# Reshaping a minibinder against a phage tail tube protein

The starting design was a 91-residue minibinder with no reliably modelled position on its target, a phage tail tube protein from Chitinibacteraceae, or possibly one domain of it.

Target sequence: MAAERLAGTCFIKVNGQLLSIKGGLEAPLSDTKREPLLDSSGVAGFKETPVAPYVKVTALFKKDFPMDTVTNATDMSIQAEFANGKIYTLGDGWLANEAPAKGEEGEIELEFNGMRGNWQ

Starting minibinder: SFAYLFNKYFPVKNEEDVKFFDRVIEIIEKIAKAKESEIEKLLKELEKLVKKKGMKFRVKRGKNIIIVYLDGMSFAAILREGGKHRIVYVQ

Computed backbone of the complex, before any changes:
Amino acid sequence: MAAERLAGTCFIKVNGQLLSIKGGLEAPLSDTKREPLLDSSGVAGFKETPVAPYVKVTALFKKDFPMDTVTNATDMSIQAEFANGKIYTLGDGWLANEAPAKGEEGEIELEFNGMRGNWQ
Amino acid sequence: SFAYLFNKYFPVKNEEDVKFFDRVIEIIEKIAKAKESEIEKLLKELEKLVKKKGMKFRVKRGKNIIIVYLDGMSFAAILREGGKHRIVYVQ
């Protein structure tokens, strides 16, 4: 394991490039949100609404950080591998937050959305 | 209203907020269905609405996608390809 994989066995790739991460890797269990529907007699069912798949992570802001791709691409391929070996893949991704670089702390918080997301 | 389904990034606090997000969504639906020649006019209309609310507005365009940012956070992505469209909203 290379030194830049500081979150133990978790890692993330953006367009095949491994990012150095601090931690905070997160991905959704589902691509929809369910809310109960109620009527005068109780729960009548549920409502599903589509939500954008996402990947959140805190990355180290190193000199080799792929700034242009991360901030400007609208079609990123993002692969997130969690410590338990599960892999979440985000297709046609873009940076959702306009997070500034945290120069004094050497890290940058990233939230990606994409058109497709799935667990392998 | 679809706006009531968004999380902390796009809070809806009152009826004025509901009307605002409903109008934003209406324009986004127009952009999704519009001819290419009409998109810039609709984006300008959306920008005016968003800035009047006091929010920052940005757009990123790829080959077949338009991504709308409100206050620095992605709100919606509009996929337009081959006469078809799809809109995805951020939670």

All structures and binding outcomes here were predicted, with no measurements behind them. Each mutant was made from, and compared with, the best design so far, called the parent. Residues belong to the binder unless identified as the target's.

## 1. Ala77→Leu/Tyr89→Lys

Computationally, the binder carrying Ala77→Leu/Tyr89→Lys bound less well than the parent. The replacements added bulk to the binder's third strand and a charge to its fourth. Neither design docked convincingly, so no contact could explain the loss.

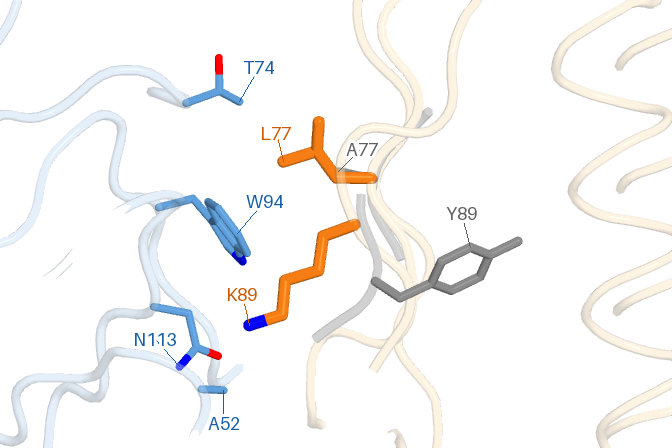
Ala77→Leu/Tyr89→Lys near target Ala52, Thr74, Trp94 and Asn113, with the old binder laid onto the new pose, old side chains gray, new ones orange and target residues blue. Each close-up shows one of several predicted models, with close polar atoms joined by dashes; the description keeps to bonds found in a majority of the models.

## 2. Leu5→Tyr/Val88→Tyr

Between the parent and Leu5→Tyr/Val88→Tyr, the better predicted binder was the parent. Aromatic rings replaced aliphatic side chains in a loop and the fourth strand, but placement stayed uncertain and neither replacement could be singled out.

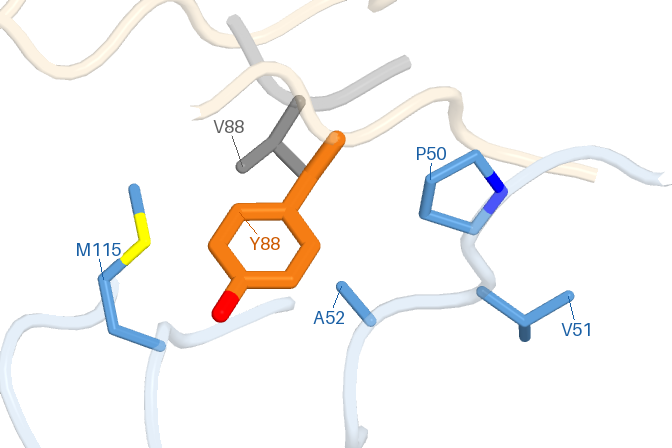
Val88→Tyr with target Pro50, Val51, Ala52 and Met115.

## 3. Leu5→Ala

Leu5→Ala made the modelled binder neither tighter nor looser. The shortened loop residue had no consistent contact with the target, and the leucine's bulk seemed dispensable at this stage. The parent was retained.

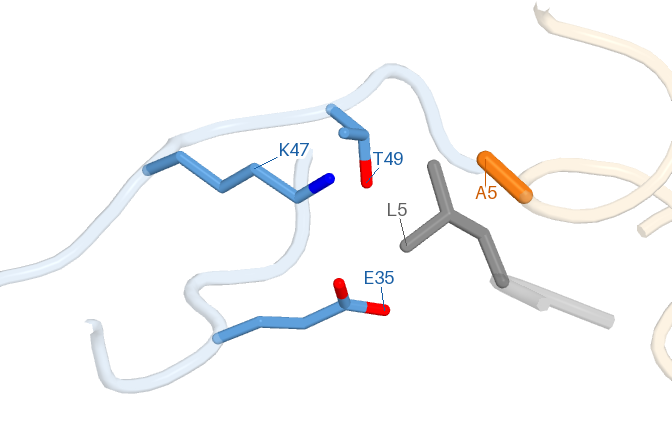
Leu5→Ala with target Glu35, Lys47 and Thr49.

## 4. Ile65→Phe

Ile65→Phe was predicted to impair binding. The second strand may have accommodated branched isoleucine better than a broad ring, though neither design had a dependable pose to show this.

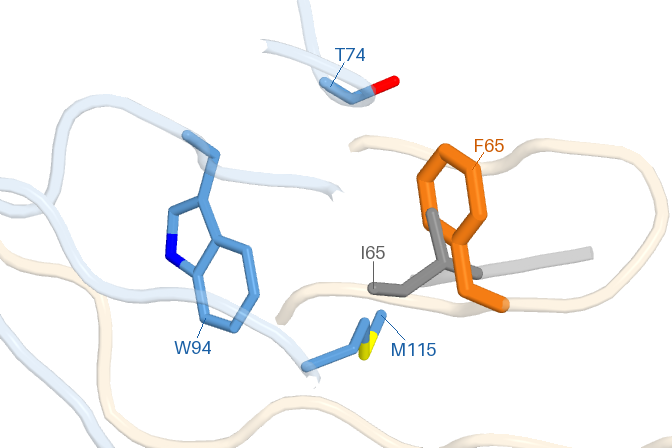
Ile65→Phe with target Thr74, Trp94 and Met115.

## 5. Tyr69→Phe

Following Tyr69→Phe, the binder was expected to hold the target more tightly. A credible pose emerged, with Phe69 in the second strand resting against the target's Ala96 and Glu98. Removing the hydroxyl may have let the ring settle without a polar group to satisfy. This mutant became the parent.

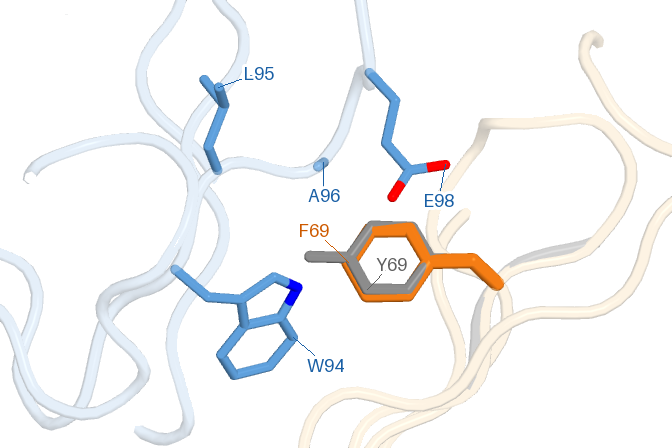
Tyr69→Phe near target Trp94, Leu95, Ala96 and Glu98, with the old binder laid onto the new pose.

## 6. Met73→Tyr

In the calculations, Met73→Tyr bound comparably to the parent. Methionine in the third strand had lain against the target's Ala96 and Asn97, whereas tyrosine reached only Asn97. The position seemed tolerant, but the ring offered no advantage and was not kept.

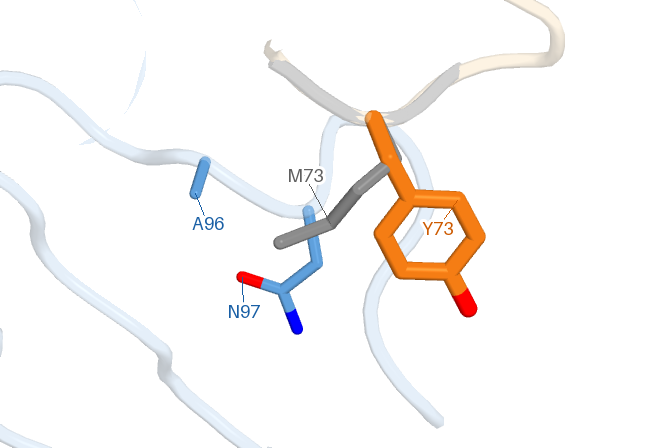
Met73→Tyr near target Ala96 and Asn97, with the old binder laid onto the new pose.

## 7. Val88→Gly

Of the parent and Val88→Gly, the parent was by far the better predicted binder. Valine had nestled against the target's Ala52 and Met115, and without it the binder lost its defined placement. Glycine removed a hydrophobic anchor and may also have loosened the fourth strand.

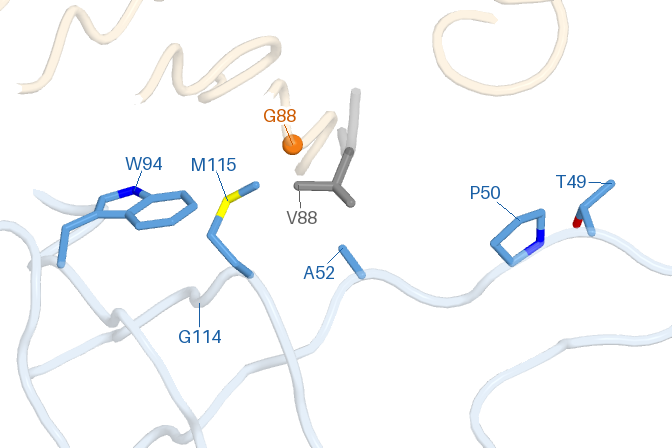
Val88→Gly with target Thr49, Pro50, Ala52, Trp94, Gly114 and Met115.

## 8. Ile67→Val

Ile67→Val was predicted to make the binder looser. Isoleucine had reached from the second strand to the target's Thr74 and Trp94, while the mutant could not be placed reliably. Valine is only one carbon smaller, which suggested that reach mattered here.

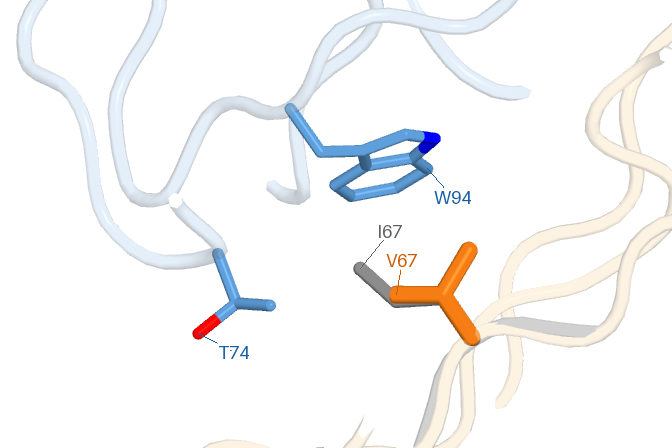
Ile67→Val near target Thr74 and Trp94, with the mutant laid onto the parent's pose.

## 9. Leu79→Trp

Leu79→Trp was predicted to improve binding greatly. Leucine in the third strand had touched the target's Met115, and tryptophan kept that contact while extending to the target's Asp92. The broad indole plausibly covered surface that leucine left open. This mutant became the parent.

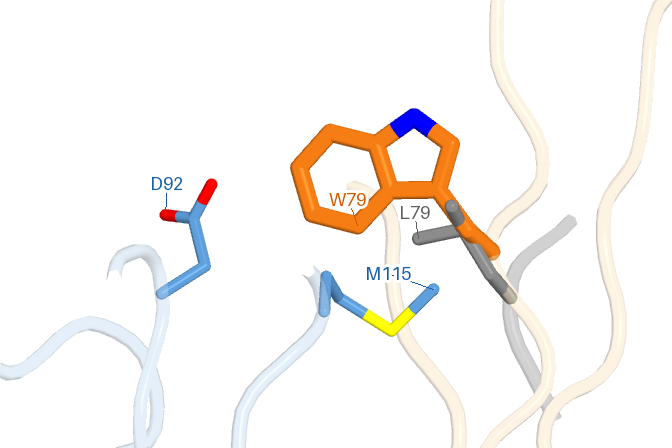
Leu79→Trp with target Asp92 and Met115.

## 10. Ala77→Pro

Following Ala77→Pro, the binder was expected to bind much less tightly. Alanine had sat against the target's Trp94, but the mutant had no trustworthy pose. Proline restricts the backbone and lacks an amide hydrogen, so it may have distorted the third strand.

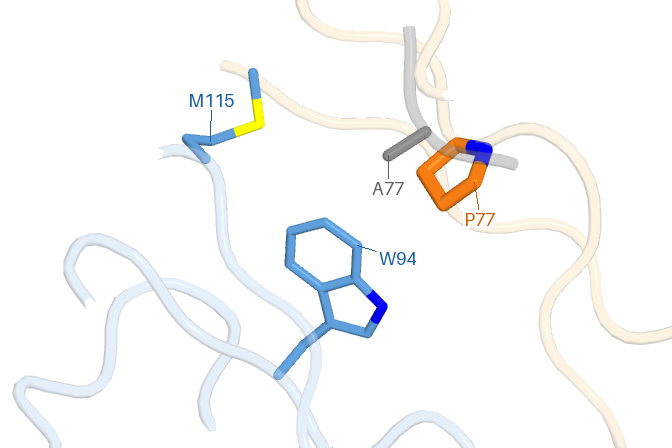
Ala77→Pro with target Trp94 and Met115.

## 11. Gln91→Arg

Computationally, Gln91→Arg bound favorably compared with the parent. The terminal glutamine had leaned on the target's Val51. Arginine kept that contact, lay against the target's Tyr54 and formed a salt bridge with its Glu111. These gains apparently outweighed repulsion from the target's nearby Lys56, and the mutant became the parent.

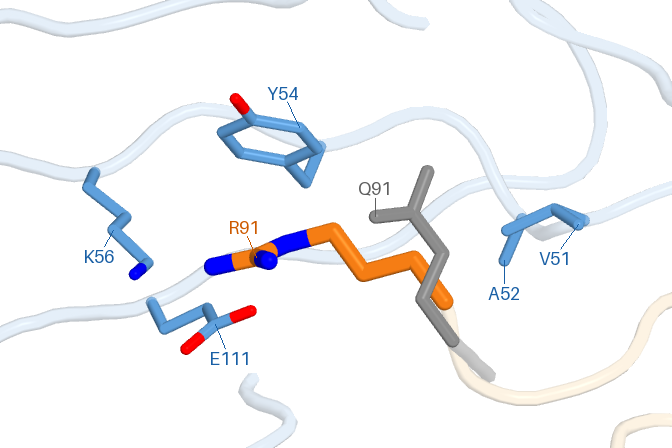
Gln91→Arg with target Val51, Ala52, Tyr54, Lys56 and Glu111.

## 12. Ser1→Glu

Between the parent and Ser1→Glu, the predictions strongly favored the parent. Serine had only grazed the target's Lys47, and glutamate found no lasting partner. Elsewhere, Tyr89 lost its backbone hydrogen bonds to the target's Pro50 and Ala52, and Arg91 left the target's Tyr54. Why a peripheral replacement disturbed so much was unclear.

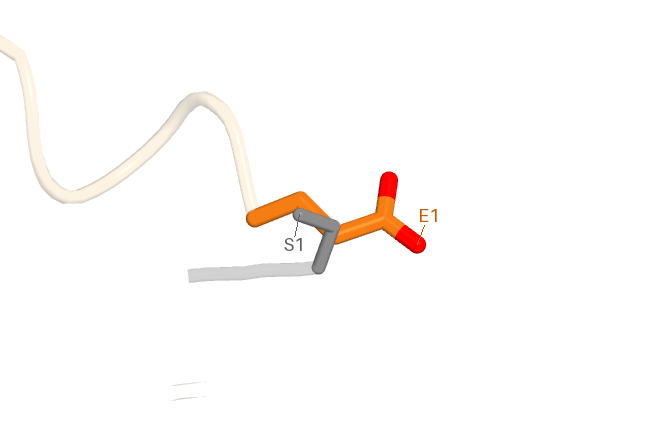
Ser1→Glu, with the old binder laid onto the new pose and no target residue close enough to draw.

## 13. Trp79→Ser/Arg86→Met

Trp79→Ser/Arg86→Met made the modelled binder far looser. Serine gave up tryptophan's contact with the target's Asp92 and scarcely reached its Met115. Met86, in the fourth strand, still touched that target methionine but lacked arginine's hydrogen bond to its backbone. Either loss, or both, could have been responsible.

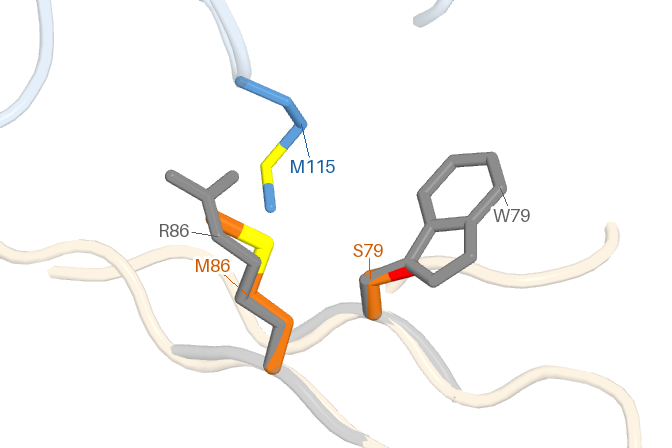
Trp79→Ser/Arg86→Met near target Met115, with the old binder laid onto the new pose.

## 14. Tyr89→Val

Tyr89→Val was computed to weaken binding. Tyrosine's backbone had hydrogen-bonded to the backbone of the target's Pro50 and Ala52, whereas valine merely brushed Ala52. The binder shifted: Ser74 gained a hydrogen bond to the target's Asn113, but Arg91 came away from its Val51 and Tyr54. Valine has the same backbone groups, so the ring may have helped hold them in position.

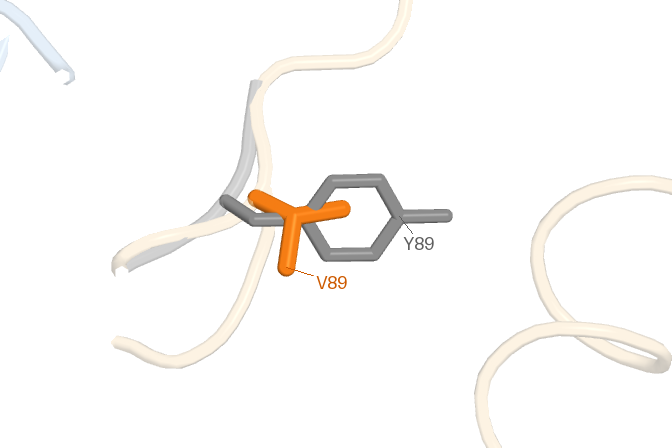
Tyr89→Val, with the old binder laid onto the new pose and no target residue within drawing range.

## 15. Phe69→Tyr

With Phe69→Tyr, the binder was expected to bind less tightly. Phenylalanine had rested on the target's Ala96 in this parent. In a shifted pose, tyrosine kept that contact, touched the target's Glu98 and hydrogen-bonded to the backbone of its Leu95. The extra contacts did not explain the decline, though burying a hydroxyl can cost more than its hydrogen bond repays. The outcome agreed with the earlier preference for phenylalanine.

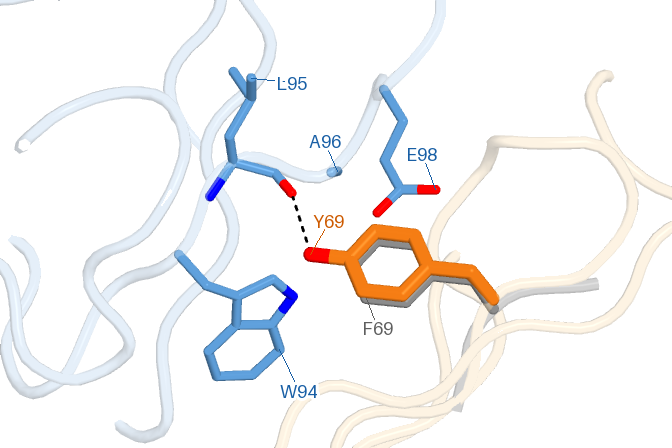
Phe69→Tyr with target Trp94, Leu95, Ala96 and Glu98.

## 16. Val88→Asn

In the calculations, Val88→Asn bound far less well than the parent. Asparagine retained valine's contact with the target's Ala52 but not its Met115, and neighboring Tyr89 lost its backbone hydrogen bond to the target's Pro50. A polar amide seemed poorly suited to this hydrophobic patch.

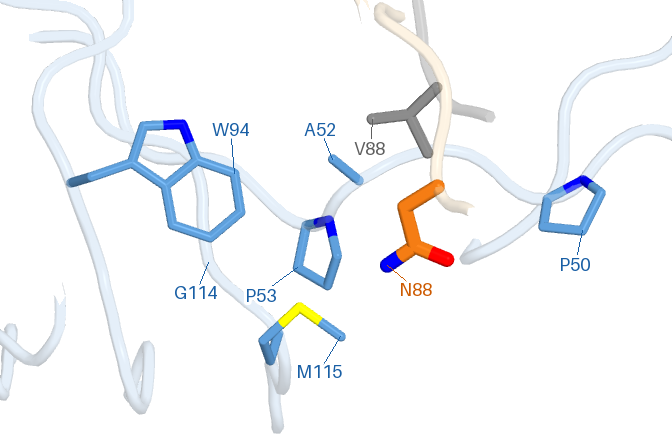
Val88→Asn with target Pro50, Ala52, Pro53, Trp94, Gly114 and Met115.

## 17. Ser1→Tyr/Tyr9→Arg

Of the parent and Ser1→Tyr/Tyr9→Arg, the better predicted binder was the parent. Tyr1 made no regular contact, losing serine's faint touch on the target's Lys47. At loop position 9, a hydrogen bond to the target's Glu111 became a salt bridge, but arginine also approached the target's like-charged Lys56. Lys8 was no longer near that lysine, and Arg91 lost contact with the target's Tyr54. Crowded positive charges may have contributed, although neither replacement was tested alone.

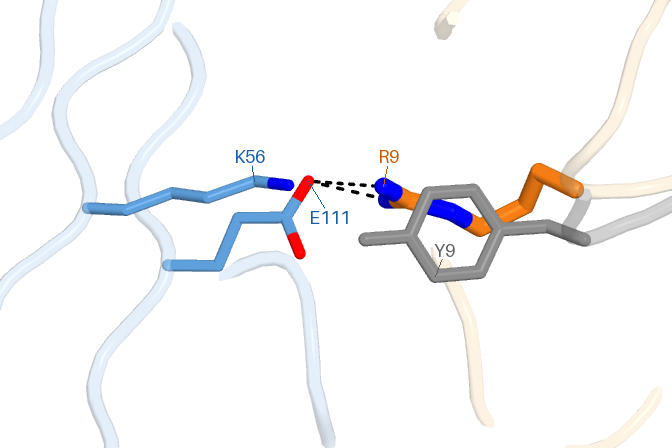
Tyr9→Arg near target Lys56 and Glu111, with the old binder laid onto the new pose.

## 18. Val88→Leu/Val90→Ser

Val88→Leu/Val90→Ser was predicted to make the binder tighter. Leucine preserved valine's contacts with the target's Ala52 and Met115 and added its Pro50. At loop position 90, serine only skimmed the target's Val51, as valine had. The pose shifted, and Arg91 no longer touched that target valine. Fuller hydrophobic packing at position 88 was a plausible cause, but the replacements could not be credited separately. Both were kept.

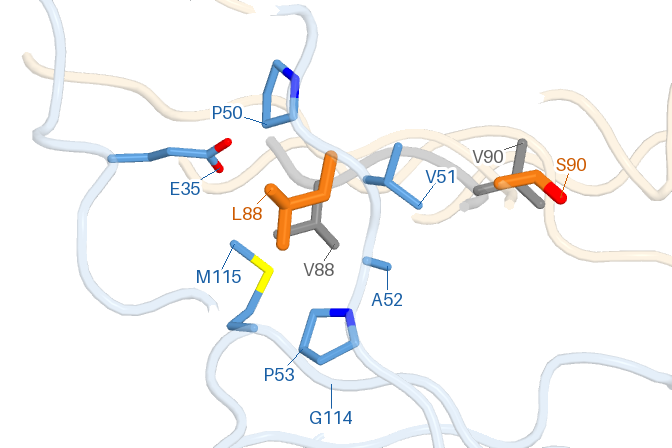
Val88→Leu/Val90→Ser with target Glu35, Pro50, Val51, Ala52, Pro53, Gly114 and Met115.

## The resulting design

The best design carried Tyr69→Phe/Leu79→Trp/Val88→Leu/Val90→Ser/Gln91→Arg. It was predicted to bind far better than the start, with a confidently modelled interface.

Final sequence: SFAYLFNKYFPVKNEEDVKFFDRVIEIIEKIAKAKESEIEKLLKELEKLVKKKGMKFRVKRGKNIIIVFLDGMSFAAIWREGGKHRILYSR

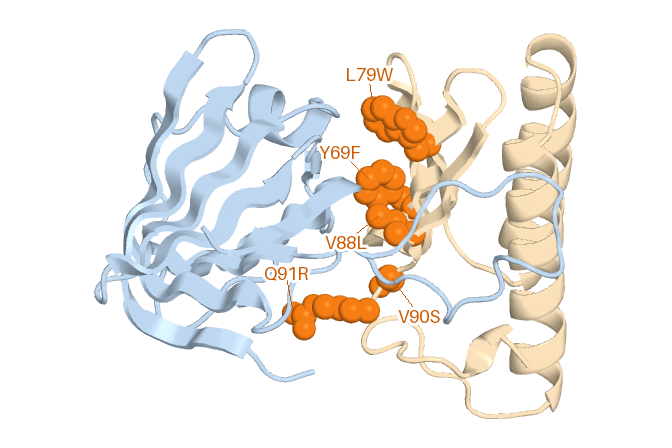
The final complex, with the target pale blue, the binder pale orange and side chains that differ from the start as orange spheres.

## What this target wants from a binder

The predictions favored hydrophobic cover over the target's Trp94 and Met115. Ile65 spanned both, while Ile67 and the small Ala77 met the tryptophan, and Trp79 and Leu88 met the methionine. The preferred side chains were isoleucine at 65 and 67, a large aromatic at 79 and an aliphatic at 88. Beside the target's Ala96 and Glu98, position 69 favored a ring without a hydroxyl.

Backbone hydrogen bonds aligned the modelled complex, joining Tyr89 to the target's Pro50 and Ala52, Gly72 to its Glu98, and Ser74 to its Ala96. Arg86 also hydrogen-bonded to the backbone of the target's Met115. Basic side chains met the target's acids: Arg91 formed salt bridges with its Glu26 and Glu111, the latter also bonded by Tyr9. Arg58 and Lys60, never varied, paired with the target's Glu98.

The predictions argued against glycine or asparagine at 88, proline at 77, valine at 67 or 89, phenylalanine at 65, glutamate at 1, and giving up Trp79 and Arg86 together. More tentatively, they discouraged further positive charge beside the target's Lys56.